Nanobody variants against a TrmB N-terminal domain

The binder covered a helical face and the neighboring strands and loops of a transcription regulator TrmB N-terminal domain-containing protein from the TACK group. All structures and outcomes here were computational predictions, not laboratory measurements.

Target, possibly one domain of the protein: MAKAANIKRKIQEEELLQILKEKGPLTRTELMEITGVPRTTLYDKLVKLILKGKVRKVPVKGNGRGRPKVYYEVVS

Starting nanobody: QVQLQESGGGLVQAGGSLRLSCVASGRIDSYYLMVWFRQAPGKERKFVAAIDDDMTSYAESVKGRFTISRDNAKNTVHLQMNSLKPEDTAVYYCHSQDFLIGRPYWGKGTQVTVSS

Predicted complex (target, then binder):
Amino acid sequence: MAKAANIKRKIQEEELLQILKEKGPLTRTELMEITGVPRTTLYDKLVKLILKGKVRKVPVKGNGRGRPKVYYEVVS
Amino acid sequence: QVQLQESGGGLVQAGGSLRLSCVASGRIDSYYLMVWFRQAPGKERKFVAAIDDDMTSYAESVKGRFTISRDNAKNTVHLQMNSLKPEDTAVYYCHSQDFLIGRPYWGKGTQVTVSS
Repeated sequence: MAKAANIKRKIQEEELLQILKEKGPLTRTELMEITGVPRTTLYDKLVKLILKGKVRKVPVKGNGRGRPKVYYEVVS
Repeated sequence: QVQLQESGGGLVQAGGSLRLSCVASGRIDSYYLMVWFRQAPGKERKFVAAIDDDMTSYAESVKGRFTISRDNAKNTVHLQMNSLKPEDTAVYYCHSQDFLIGRPYWGKGTQVTVSS
């Protein structure tokens, strides 16, 4: 796999954080749609931000039933 | 309250394998994220691997050698560690993120020592 170009759609943690500040809370699918970044790359970056305490994973349950949706949002 | 208990550490020769386990109190599907960290003497605690209900993530230094997995029926997360190197020597900690409480939880750690 060509790794070079730091390839097509890569994202820095700070860029991802800024997107969440401006448009969050967002699901990973929504982040993928906005950024064009592969799911695995997004997940790796989100885990790092969560462990740094900058982002949290939130099970938001609206009016529906079943398992909660999971969103990512910036920690205030 | 959440309790995490690690096991499976020990002494192993370089090139060898170990399998760590972390048993969580309650059902592990109540946790957003289950994580392994490790801490070598005098160093900061470092991320090793994470798993949620969908995906896994690994530190670059362990990709291809370590595999995180979960067994929801036993409320257990495992870390299979293959091709161990002396640099993998550390205390390994299980960590969880719980959506009910919002606080992180840590196990007491299990020592892994890889001799050359």

Numbering ran sequentially along each chain, without an antibody scheme. Initially, the binder's CDR2 lay against target R28, R39, Y43, D44 and K57, while its framework V35, F37 and F47 covered target L51.

1. The first variant changed I to P at position 51, D to R at 54 and H to T at 95. Its predicted grip was far looser than the starting design's. No reliable pose emerged. Binder D54 in CDR2 had formed salt bridges with target R28 and R39, so arginine plausibly brought repulsion, though proline could also have distorted the backbone.

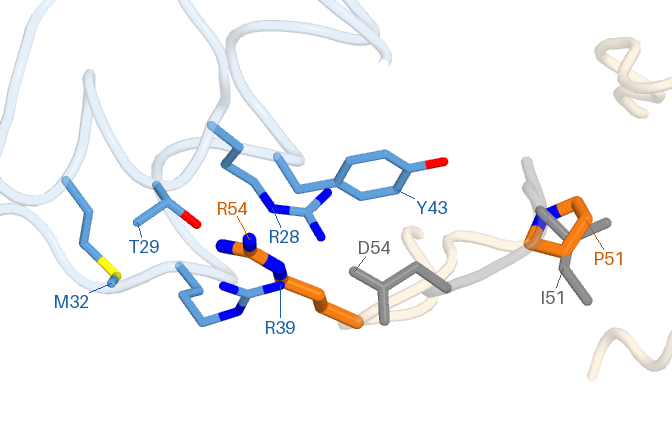
Binder D to R at 54 and I to P at 51, overlaid on the earlier pose near target R28, R39 and Y43, with old side chains gray, new ones orange and target residues blue. Throughout, dashed lines are the polar contacts of just the one model drawn; the text follows the consensus of the predictions, so the two can differ.

2. For modelled binding, Y to F at position 31, D to E at 54 and G to R at 102 were together beneficial, making this the running best. In CDR1, F31 packed against target P59, where tyrosine had made no steady contact. E54 kept the salt bridge to target R28 but not R39. R102 in CDR3 touched target V75, though near the like charge of R56. Binder D53 gained a salt bridge to target K57, and binder F99 traded target P59 for I50. No single change could be credited.

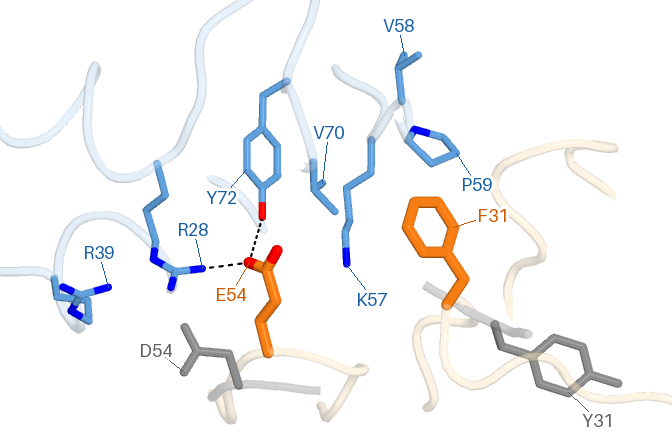
Binder D to E at 54 and Y to F at 31, with target R28, R39 and P59.

3. With L to M at position 33 and S to I at 57, predicted engagement faded sharply. The model could not place the binder confidently. Binder L33 had packed against target V47 and L51, and binder S57 had hydrogen-bonded to target D44, which isoleucine's side chain cannot do.

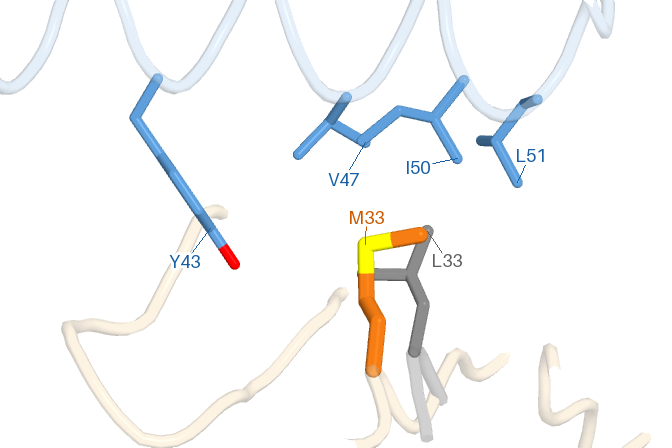
Binder L to M at 33, with target V47 and L51.

4. The short version for D to W at position 52, D to Y at 53 and Q to V at 97 was likely much worse binding. The pose became uncertain. Both binder aspartates had paired with target K57, and D53 also with R67, so neutral rings probably sacrificed useful charge attraction.

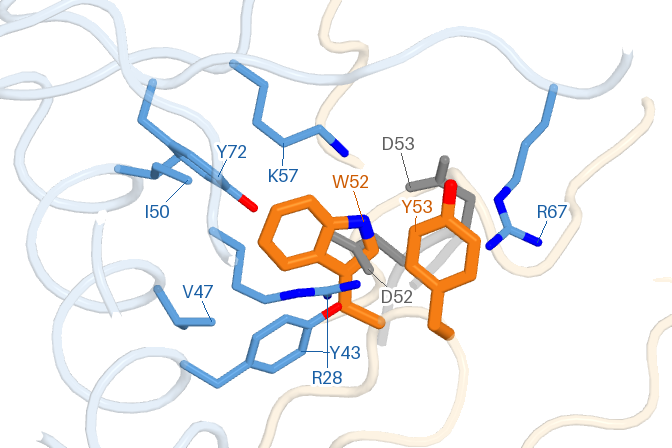
Binder D to W at 52 and D to Y at 53, with target Y43, K57 and R67.

5. With E to G at position 54 and Q to Y at 97, the binder was expected to bind far less tightly. No dependable complex resulted. Glycine removed the carboxylate that had paired with target R28, while tyrosine added bulk where glutamine had only grazed target I50 and L51.

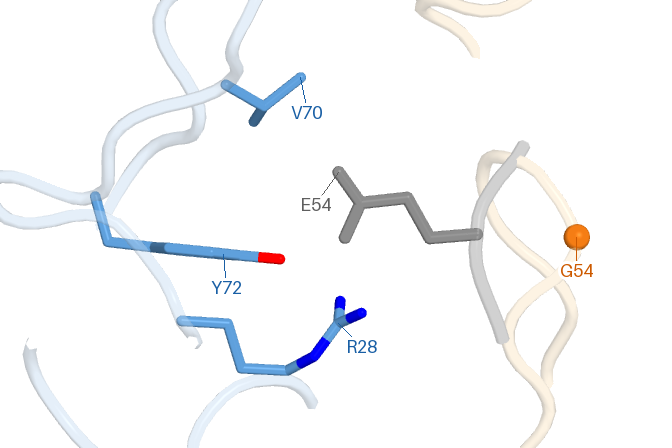
Binder E to G at 54, overlaid on the earlier pose beside target R28.

6. The predicted effect on affinity of F to N at position 31 and S to L at 57 was detrimental. Binder N31 still touched target P59. L57 packed against target Y43, D44 and V47 but lacked serine's hydrogen bond, a possible cost beside a charged aspartate. Binder F47 also lost target V47, and binder F99 lost target I50.

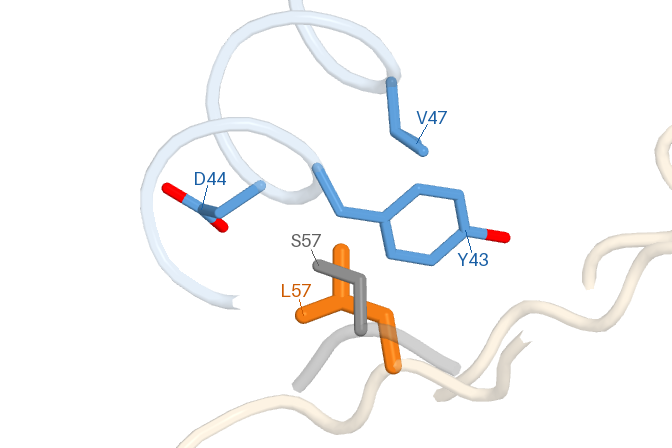
Binder S to L at 57, with target Y43, D44 and V47.

7. Changing F to Y at position 31, S to A at 57 and Q to E at 97 loosened the modelled grip. Binder Y31 retained target P59 and added a backbone hydrogen bond to target K57, while binder E97 made no steady contact. A57 preserved the packing on target Y43 and V47 but lost the bond to D44, again suggesting that the hydroxyl mattered.

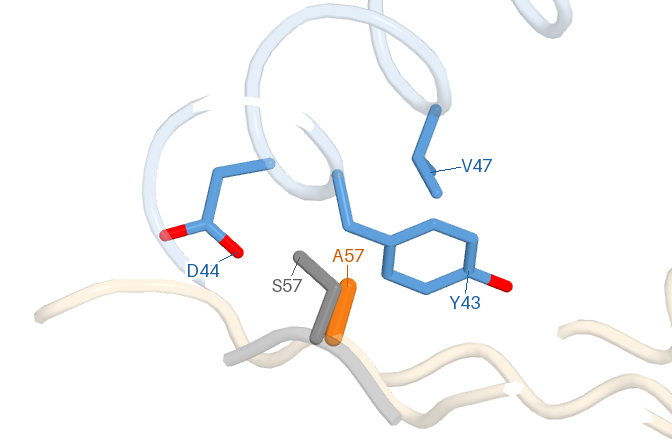
Binder S to A at 57, with target Y43, D44 and V47.

8. As far as predicted binding went, D to Y at position 53, E to Y at 54 and S to R at 57 were highly detrimental. The binder's placement was unresolved. Two acids that had paired with target K57, R67 and R28 were gone, and arginine, although complementary to target D44, may have been too large.

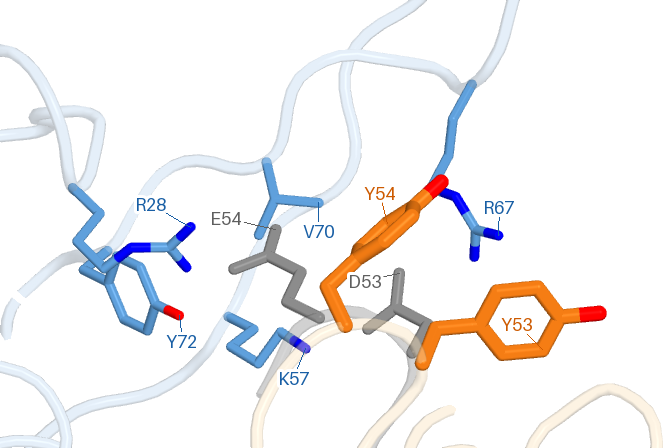
Binder E to Y at 54 and D to Y at 53, overlaid on the earlier pose near target R28, K57 and R67.

9. After M to I at position 55, S to K at 57 and R to W at 102, engagement likely faded greatly. There was no trustworthy pose to inspect. Binder M55 in CDR2 had lain across target R28, R39, T40 and Y43. Branched isoleucine there, or long lysine in place of serine, may have fitted poorly.

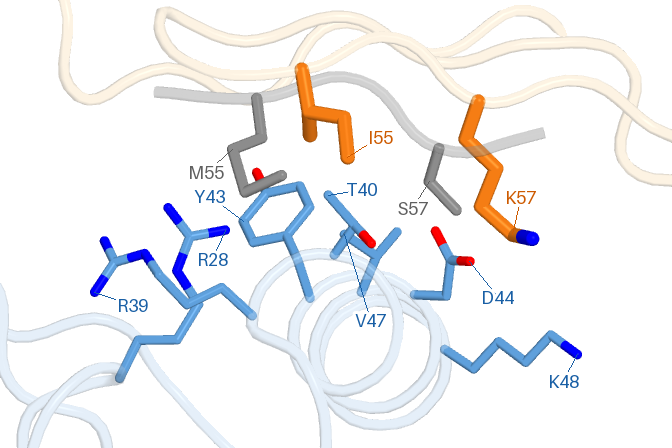
Binder M to I at 55 and S to K at 57, with target R28, T40, Y43 and D44.

10. In short, D to Q at position 52 with F to L at 99 likely meant far worse binding. The model settled on no convincing arrangement. Binder D52 had hydrogen-bonded to target Y43 and paired with K57, and neutral glutamine could not supply that salt bridge. Leucine replaced a CDR3 ring that had rested on target I50 and K57.

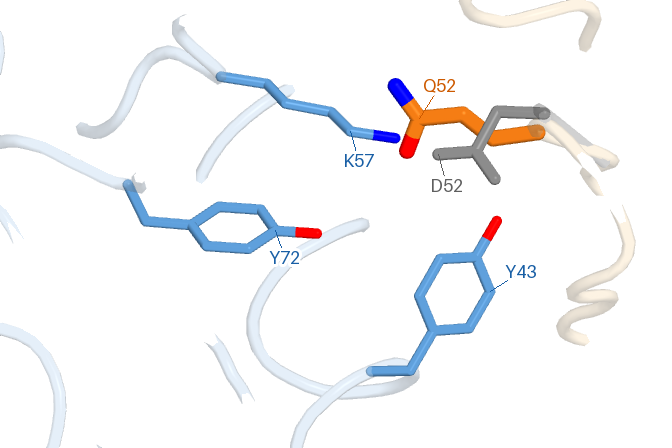
Binder D to Q at 52, with target Y43, K57 and Y72.

11. With L to Y at position 33 and Y to A at 58, much weaker binding was expected. No pose was credible. Binder Y58 had only brushed target D44, so a poor fit of tyrosine against target V47 and L51 seemed the likelier cause, though this was not isolated.

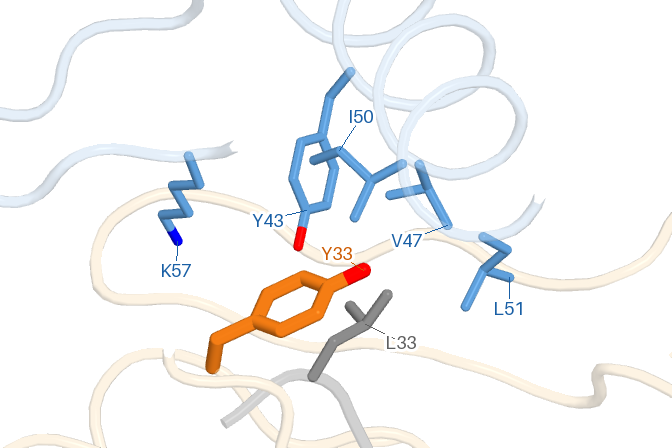
Binder L to Y at 33, with target V47, I50 and L51.

12. The computed effect on affinity of F to M at position 31, L to T at 33 and M to R at 55 was severely detrimental. Docking remained uncertain. Threonine offered less nonpolar surface for target V47 and L51, and arginine put positive charge where methionine had touched target R28 and R39. Either could have contributed.

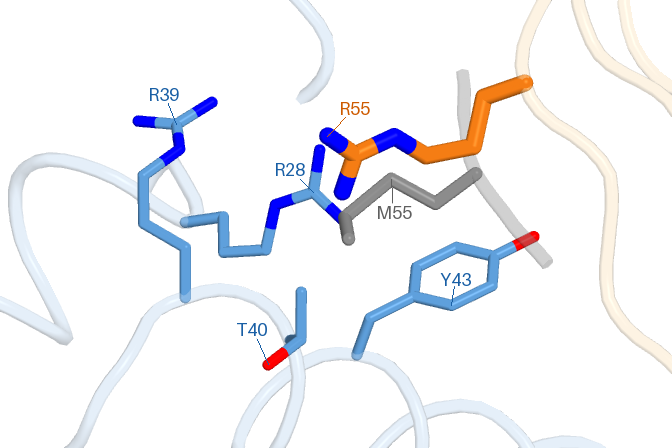
Binder M to R at 55, with target R28, R39, T40 and Y43.

13. The variant with F to Y at position 31, A to T at 50 and F to Y at 99 had a looser predicted grip. Binder Y31 added target P68 and a backbone hydrogen bond to target K57. Binder T50 packed on target V47, which binder F47 lost, and binder Y99 kept target K57 but lost I50. The lost hydrophobic packing may have outweighed the gains.

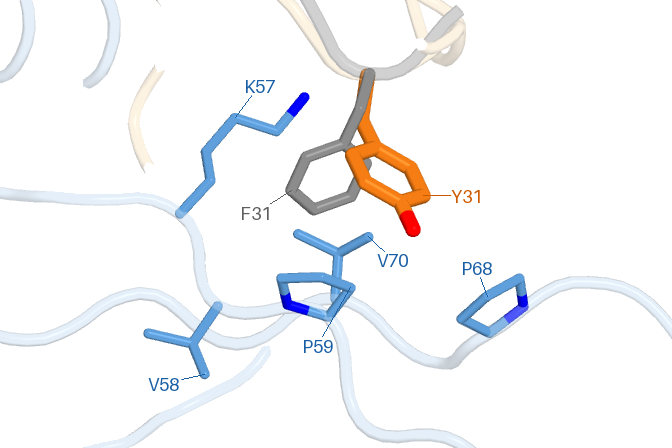
Binder F to Y at 31, with target K57, P59 and P68.

14. For modelled binding, M to G at position 55 with R to K at 103 was strongly beneficial, and this became the running best. G55 gave up methionine's packing and made a backbone hydrogen bond to target Y43. Binder E54 gained a backbone hydrogen bond to target R28 and packing on Y43, and binder F31 reached target V58. Neither residue at 103 made steady contact, so glycine plausibly let CDR2 settle closer, although it was never tested alone.

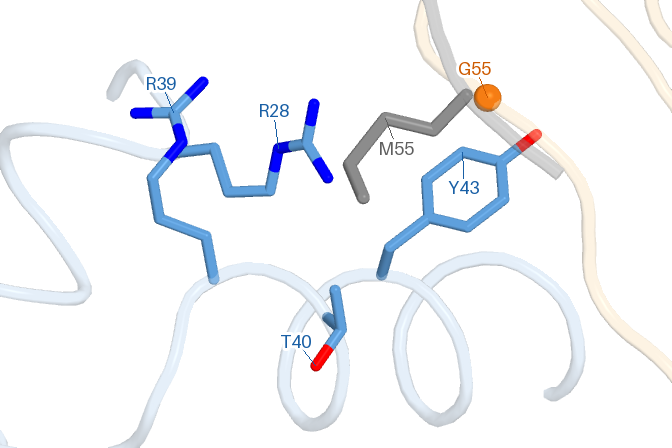
Binder M to G at 55, with target R28, R39, T40 and Y43.

15. With F to N at position 31 and E to D at 54, predicted engagement faded. Binder N31 kept a backbone hydrogen bond to target K57 but lost the ring's packing on K57, V58, P59 and V70. Binder D54 held its bonds to target R28 and Y72 but no longer reached V70. Both smaller side chains apparently left this patch less covered.

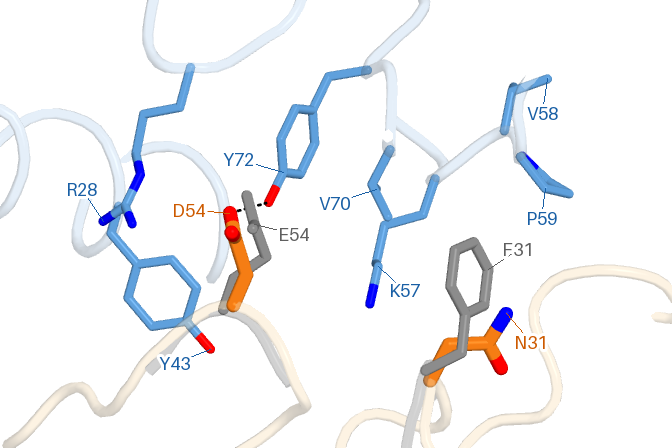
Binder E to D at 54 and F to N at 31, with target R28, V58, P59 and V70.

16. The verdict on E to D at position 54, S to T at 57 and Q to Y at 97 was likely much worse binding. Here binder D54 lost both target V70 and the salt bridge to R28. T57 kept the hydrogen bond to target D44 and packed on V47, which binder F47 lost. Binder Y97 gave up glutamine's contact with target L51. These losses could have added up.

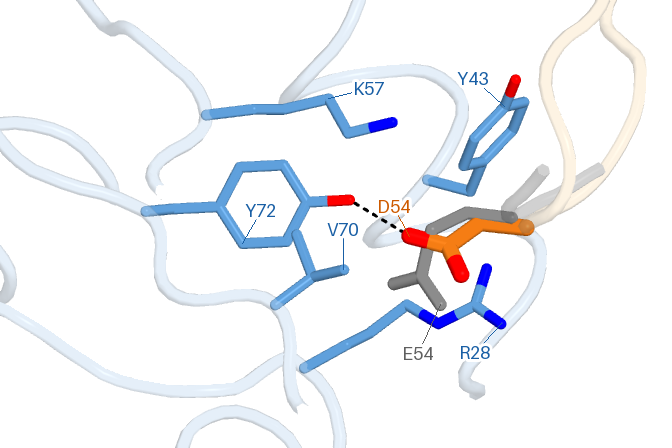
Binder E to D at 54, with target R28, Y43, V70 and Y72.

Variant 14 was the best overall, with a confidently modelled interface and far better predicted binding than the start. It carried F31, E54 and R102 from variant 2, plus G55 and K103.

Final nanobody: QVQLQESGGGLVQAGGSLRLSCVASGRIDSFYLMVWFRQAPGKERKFVAAIDDEGTSYAESVKGRFTISRDNAKNTVHLQMNSLKPEDTAVYYCHSQDFLIRKPYWGKGTQVTVSS

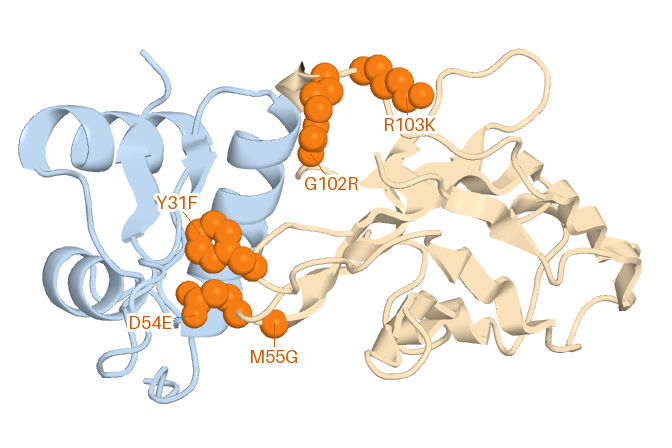
The final complex, target pale blue and binder pale orange, with side chains that differ from the start as orange spheres.

Although changes always came in groups, the predictions favored an acidic CDR2: binder D52 and D53 facing target K57, and E54 reaching target R28, V70 and Y72. They favored glycine at binder 55 against target Y43, and serine at binder 57 bonding to target D44. Hydrophobic cover came from binder F31 over target V58, P59 and V70, and from binder L33, V35, F37 and F47 over the target's V47 and L51 patch, with binder Q97 also touching L51. They disfavored variants that removed the CDR2 acids, put positive charge near target R28 and R39, enlarged binder S57 or replaced binder L33.